Side-chain swaps in a minibinder against a SANT domain protein

The target, a SANT domain-containing protein from Mesangiospermae, or possibly one domain of it: MASSWTPRQNKLFEEALAIHDRETPDRWQNVARVVGKSVEDVKRHYEILKEDIKRIERGQIPLPNYTGS

The starting design, an 89-residue minibinder: SSARLERAYDRIADIVDEIDELADEHEHEHEHGGELAEREFERRKMELLASLREALIQVRKEAAAAGEDEEAVQDKFLVMVARPLNRLA

The two are predicted to dock like this:
């Protein structure tokens, strides 16, 4: 079951990743602040999406479970 | 080369545009669509995901040849495709 992320939160996450595009010490704090989630939640969200994309690359296509939508 | 890598990323962007168009069409037809419309949506979705898979693989190949960091490539993948893929879920 995906965490409770709204479409707006997902959009903010994507935009924040594009702005904070380097692995700096404060990257995840900045993303969390923009999205309105904890640092732990945004890191987990990123890892889920990373794995979903890797499944696509491996030809494992049922769609990724990014969100609760 | 850098030009090859740019073209490989452009291919992902083109596929993302097609995914957005498919998602727009599906949302507009959701209330009127029948079983045939849903089968066509699933067929188009699977075709686009297969194309996306190939484009992602090509970017990794070109990025490796250009010496680009794998983590940076992975991050760009997430930025470019997370939202479009969520729309197809």
């Amino acid at each position: 079951m995906a965490s409770s992320w709204t479409p707006r939160q997902n959009k903010l996450f994507e935009e924040a990743l594009a702005i904070h595009d380097r692995e700096t010490p404060d990257r995840w704090q900045n993303v969390a602040r923009v999205v309105g989630k904890s640092v732990e939640d945004v890191k987990r969200h990123y890892e889920i999406l990373k794995e979903d994309i890797k499944r696509i690359e491996r030809g494992q296509i049922p769609l990724p479970n990014y969100t609760g939508s | 080369s850098s030009a090859r890598l740019e073209r490989a990323y452009d291919r992902i962007a083109d596929i993302v545009d097609e995914i957005d168009e498919l998602a727009d069409e599906h949302e507009h037809e959701h209330e009127h669509g029948g079983e045939l419309a849903e089968r066509e949506f699933e067929r188009r979705k699977m075709e686009l995901l297969a194309s996306l898979r190939e484009a992602l693989i090509q970017v990794r190949k070109e990025a490796a040849a250009a010496g680009e960091d794998e983590e940076a490539v992975q991050d760009k993948f997430l930025v470019m495709v997370a939202r479009p893929l969520n729309r197809l879920a």

The starting design met the target with helices 2 and 3. Helix 2 lay against the target's I56 and E57 and its loop residues I61 and L63. Helix 3 covered the helical face formed by target Y46, L49, K50 and I53, and reached across to E14, L17 and R27. All structures and changes in binding described here were computed, not measured.

1. I57Y, in binder helix 2, lowered predicted affinity relative to the start. The isoleucine had only grazed target E57. The tyrosine variant could not be placed reliably, so the contacts offered no explanation, although the ring may have been too bulky.

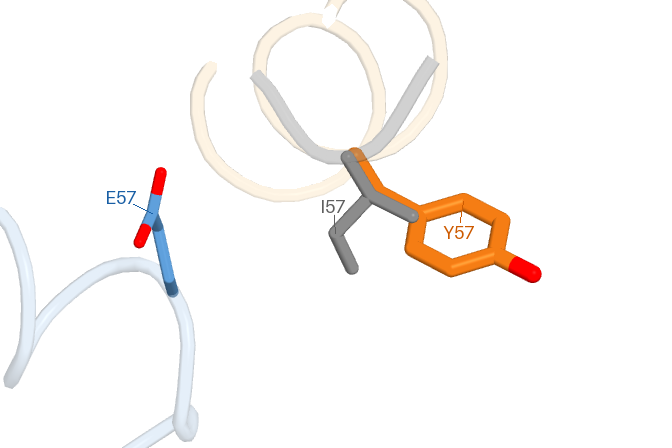
Binder swap I57Y beside target E57, with the old side chain gray, the new one orange and the target blue. The close-ups each come from a single predicted structure, whose polar contacts are dashed; some don't hold up in repeat predictions, and the text doesn't count them.

2. L56A, one residue earlier in helix 2, had a strongly negative predicted effect. The leucine had rested against target E57, and no dependable complex emerged with alanine. A lone methyl group was probably too short to replace that packing.

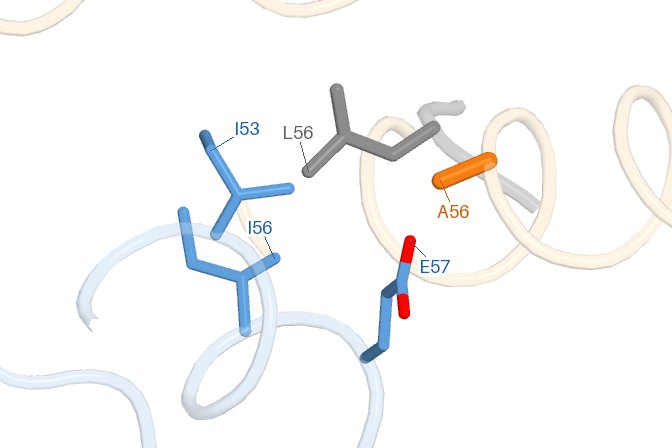
Binder swap L56A with target I53, I56 and E57.

3. With L78F, in helix 3, predicted affinity fell sharply. The leucine had nestled among target Y46, L49, K50 and I53. The variant's pose was uncertain, but a rigid ring plausibly fitted this hollow poorly, despite also being hydrophobic.

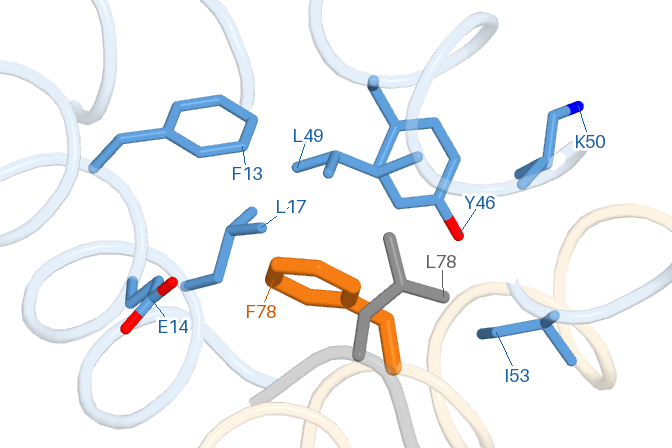
Binder swap L78F among target Y46, L49, K50 and I53.

4. D75Y, also in helix 3, greatly increased predicted affinity and became the running best. The aspartate had formed a salt bridge with target R27 and a hydrogen bond with Y46. Tyrosine instead packed against target L17, D21, R27 and Y46 and hydrogen-bonded to the backbone of L17 and H20. A broad ring with an anchored polar tip apparently outweighed both the salt bridge and a lost contact between binder A82 and target L49.

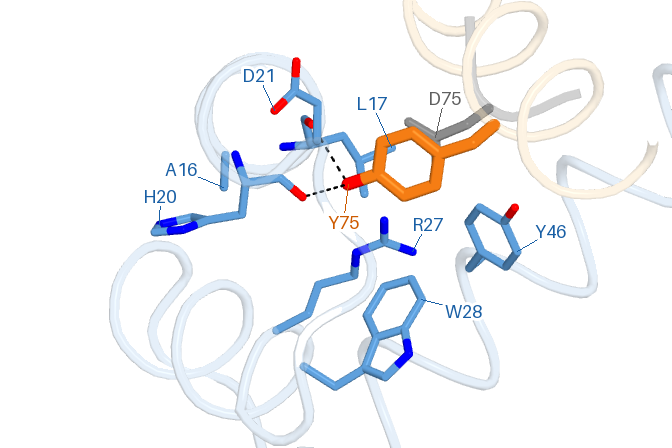
Binder swap D75Y with target L17, H20, D21, R27 and Y46.

5. R53Y, in helix 2 of the new running best, caused a large decrease in predicted affinity. The arginine had lain along target I56, E57 and G59, donating a hydrogen bond to the E57 backbone. Tyrosine gave no trustworthy pose, and presumably could not reproduce that flexible reach.

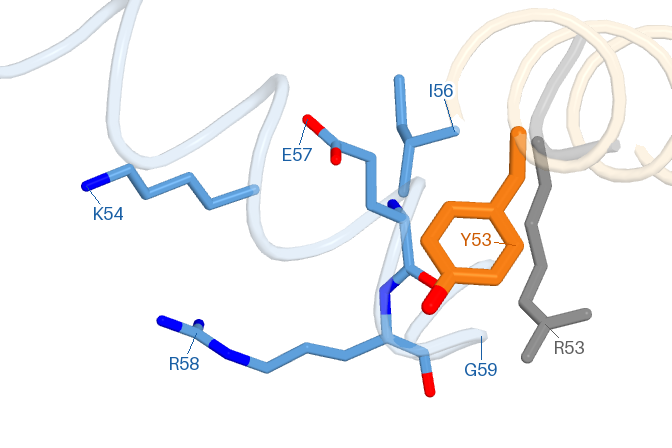
Binder swap R53Y, laid onto the earlier design's pose, near target I56, E57 and G59.

6. The predicted effect of Q74P was also strongly negative. The glutamine had leaned on target K50 from helix 3, and the variant's placement was unresolved. Proline lacks a backbone amide hydrogen, so it may have disturbed the helix right beside binder Y75.

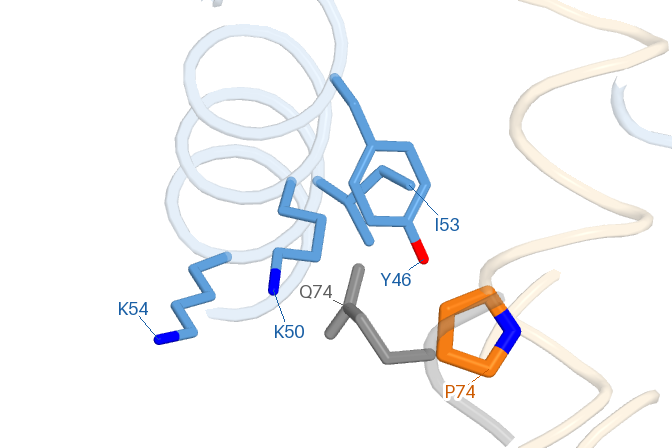
Binder swap Q74P facing target Y46, K50, I53 and K54.

7. I57L/F77L raised predicted affinity, and both swaps were carried forward. In helix 2, L57 settled onto target E57, which isoleucine had only brushed. In helix 3, L77 gave up the phenylalanine's contact with target I53 and found no stable partner on the target. Meanwhile, binder L56 gained target I53, and binder L85 gained target L63. The helices may have seated more comfortably, but neither swap could be credited alone.

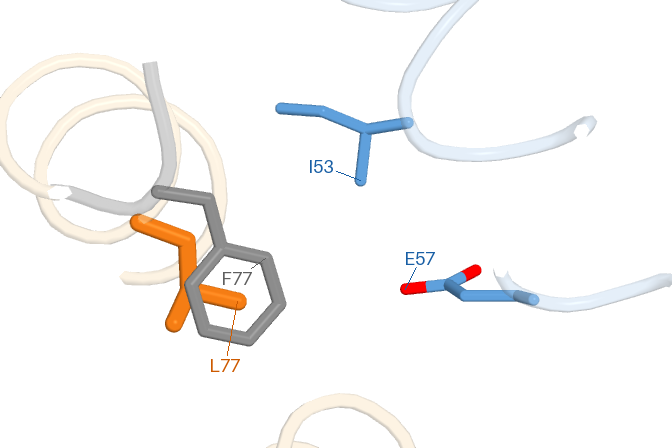
Binder swap F77L near target I53 and E57.

8. E71W, early in helix 3, decreased predicted affinity. The glutamate had scarcely reached target Y46 and K50, whereas tryptophan lay against target E23 and R27. The added packing did not explain the decline; perhaps much of the large ring remained exposed at this edge.

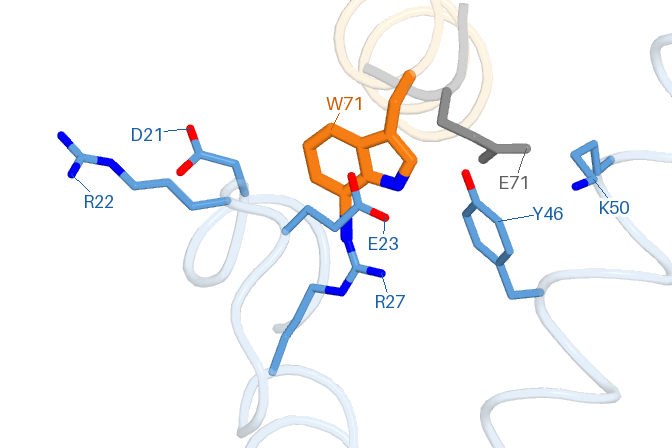
Binder swap E71W with target E23, R27, Y46 and K50.

9. Predicted affinity dropped steeply with L56K in helix 2. The leucine had by now been packing against target I53, I56 and E57, while lysine kept only E57, adding a salt bridge to it. Binder M46, R53 and L57 each lost packing, although binder L49, A82 and L85 gained some. Taken with L56A, this suggested that the position needed nonpolar bulk, which a charge pair could not replace.

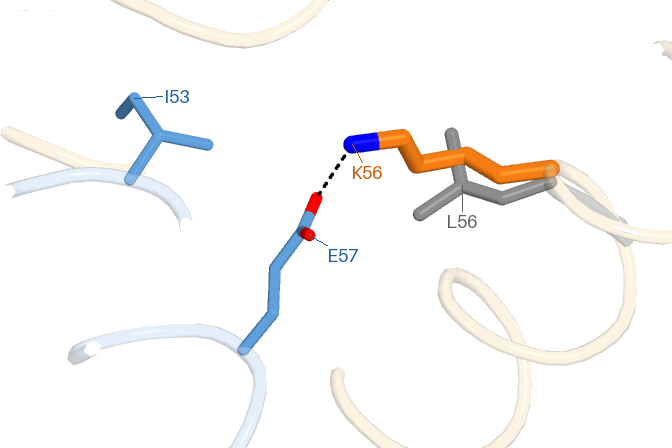
Binder swap L56K beside target I53 and E57, with the old binder laid onto the new pose.

10. Y75D/N86M, both in helix 3, had a large negative predicted effect. Aspartate hydrogen-bonded to target Y46 but surrendered the tyrosine's backbone hydrogen bonds and its packing, which had extended to target W28. Methionine exchanged the asparagine's contact with target Y66 for N10, H45 and L49. Given variant 4, removing the tyrosine was the likely cause, and the methionine's own effect stayed unknown.

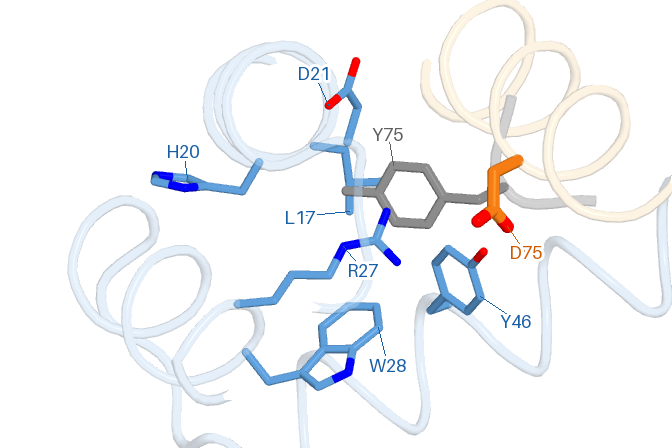
Binder swap Y75D among target L17, H20, D21, R27, W28 and Y46.

11. Q74D/Y75R, at adjacent helix 3 positions, greatly reduced predicted affinity. D74 let go of target K50. R75 touched target D21 and hydrogen-bonded to its backbone, but lost the tyrosine's other contacts and brought a positive charge close to target R27. Elsewhere, binder V79 and L85 lost packing, while binder R83 gained a hydrogen bond with target E14. Charge repulsion and the missing ring probably contributed, though the swaps were not separated.

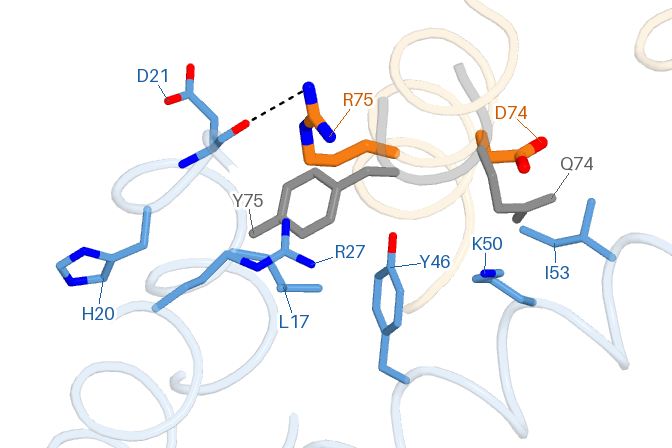
Binder swaps Q74D/Y75R with target L17, D21, R27 and K50.

12. R83K, in helix 3, left predicted affinity essentially unchanged and was not kept. Lysine rested on target E14 as arginine had, so either long, basic side chain seemed adequate. Binder L85 lost touch with target L63 at no evident cost.

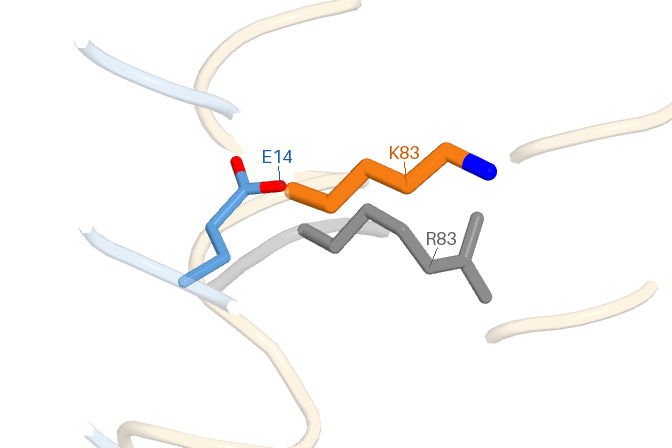
Binder swap R83K next to target E14.

13. N86R, near the end of helix 3, had a positive predicted effect and joined the running best. Arginine preserved the asparagine's contact with target Y66, reached N10 and formed a salt bridge with E14. Binder R83 released E14, and binder A82 regained target L49. Length and positive charge together appeared to suit this partly acidic patch.

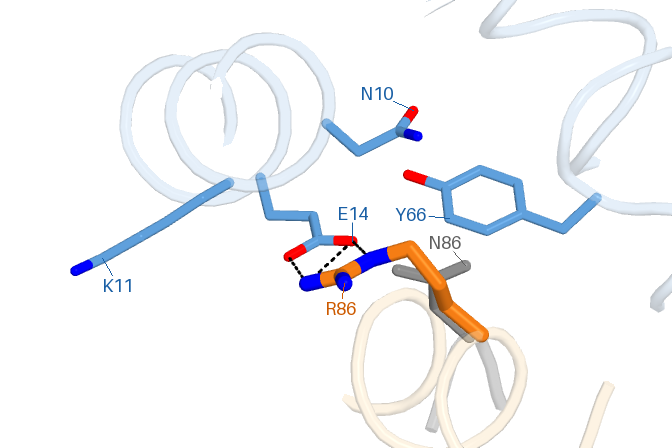
Binder swap N86R with target N10, K11, E14 and Y66.

14. M46W/R60Y, both in helix 2, brought predicted affinity down. Tryptophan met target I61 just as methionine had. Tyrosine stayed against target E57 but replaced the arginine's salt bridge with a hydrogen bond. Binder L56 and L57 lost their contacts with target I53 and E57, respectively, and binder E71 came near the like-charged target E23. Losing the salt bridge may have mattered, but either swap could have been responsible.

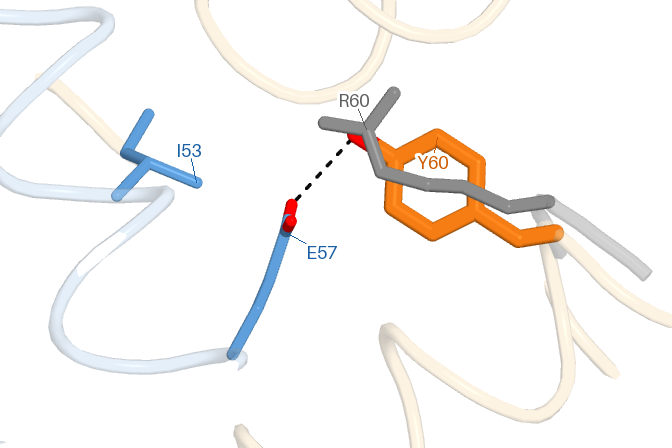
Binder swap R60Y beside target I53 and E57.

15. Predicted affinity decreased with R86L in helix 3. Leucine kept target N10 and Y66 and added L49, but could not pair with E14. Binder R83 and A89 picked up target K11 and Y66, respectively, while binder Y75 lost target W28. As in variant 13, the charge pair seemed valuable, here more so than extra nonpolar contact.

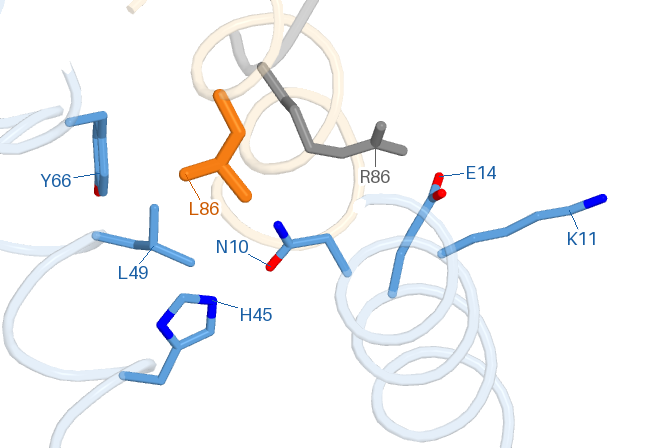
Binder swap R86L among target N10, E14, L49 and Y66.

16. E71R/L85M, at opposite ends of helix 3, was about neutral for predicted affinity, so the running best stood. Arginine formed a salt bridge with target E23, where glutamate had merely skimmed target K50. Methionine kept the leucine's contact with target I56 and added D52 and I53, while binder A82 lost target L49. The contacts did not reveal why these additions brought no net gain.

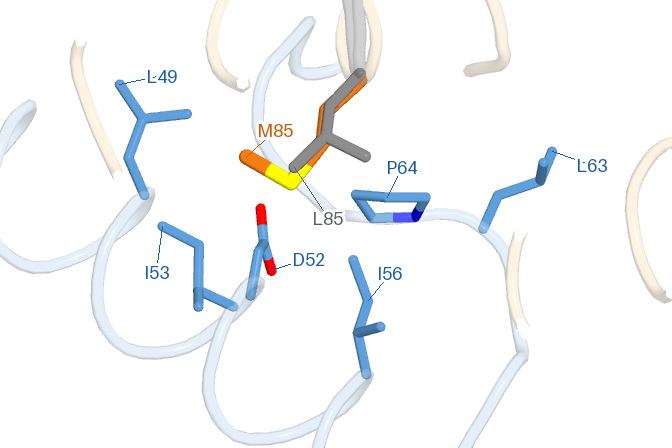
Binder swap L85M with target L49, D52, I53 and I56.

The best design overall was variant 13, which carried I57L/D75Y/F77L/N86R: SSARLERAYDRIADIVDEIDELADEHEHEHEHGGELAEREFERRKMELLASLREALLQVRKEAAAAGEDEEAVQYKLLVMVARPLRRLA

Its predicted affinity was far higher than that of the start, and its interface was modelled with confidence.

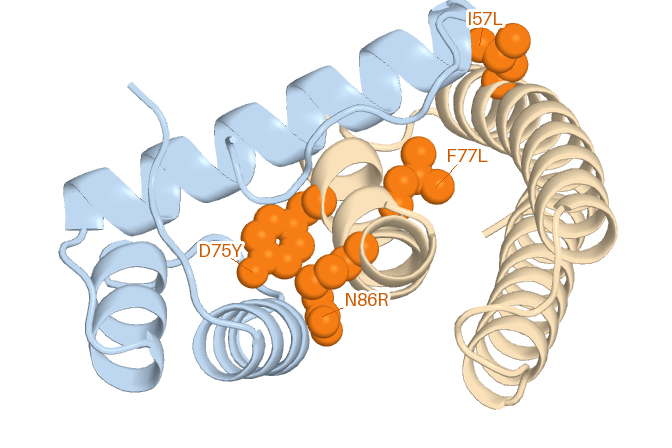
The whole final complex, with the target pale blue, the binder pale orange and the side chains that differ from the start as orange spheres.

Against this target, the predictions favored a tyrosine at binder position 75, packed among target L17, R27 and Y46 and hydrogen-bonded to the nearby backbone. They favored leucines at binder positions 56 and 78 against the nonpolar surface around target I53, and leucines at 57 and 77 as a pair. Arginine suited binder position 53, reaching the backbone of target E57, and position 86, pairing with target E14. Binder R60, paired with target E57, also looked worth keeping, though it was never changed alone, while position 83 accepted arginine or lysine. The predictions disfavored the aromatic replacements tried at binder positions 53, 57, 71 and 78, a small or charged residue at 56, proline at 74 and a charge at 75. An extra salt bridge or more packing did not by itself raise predicted affinity; what appeared to count was matching each side chain to its own patch of the target.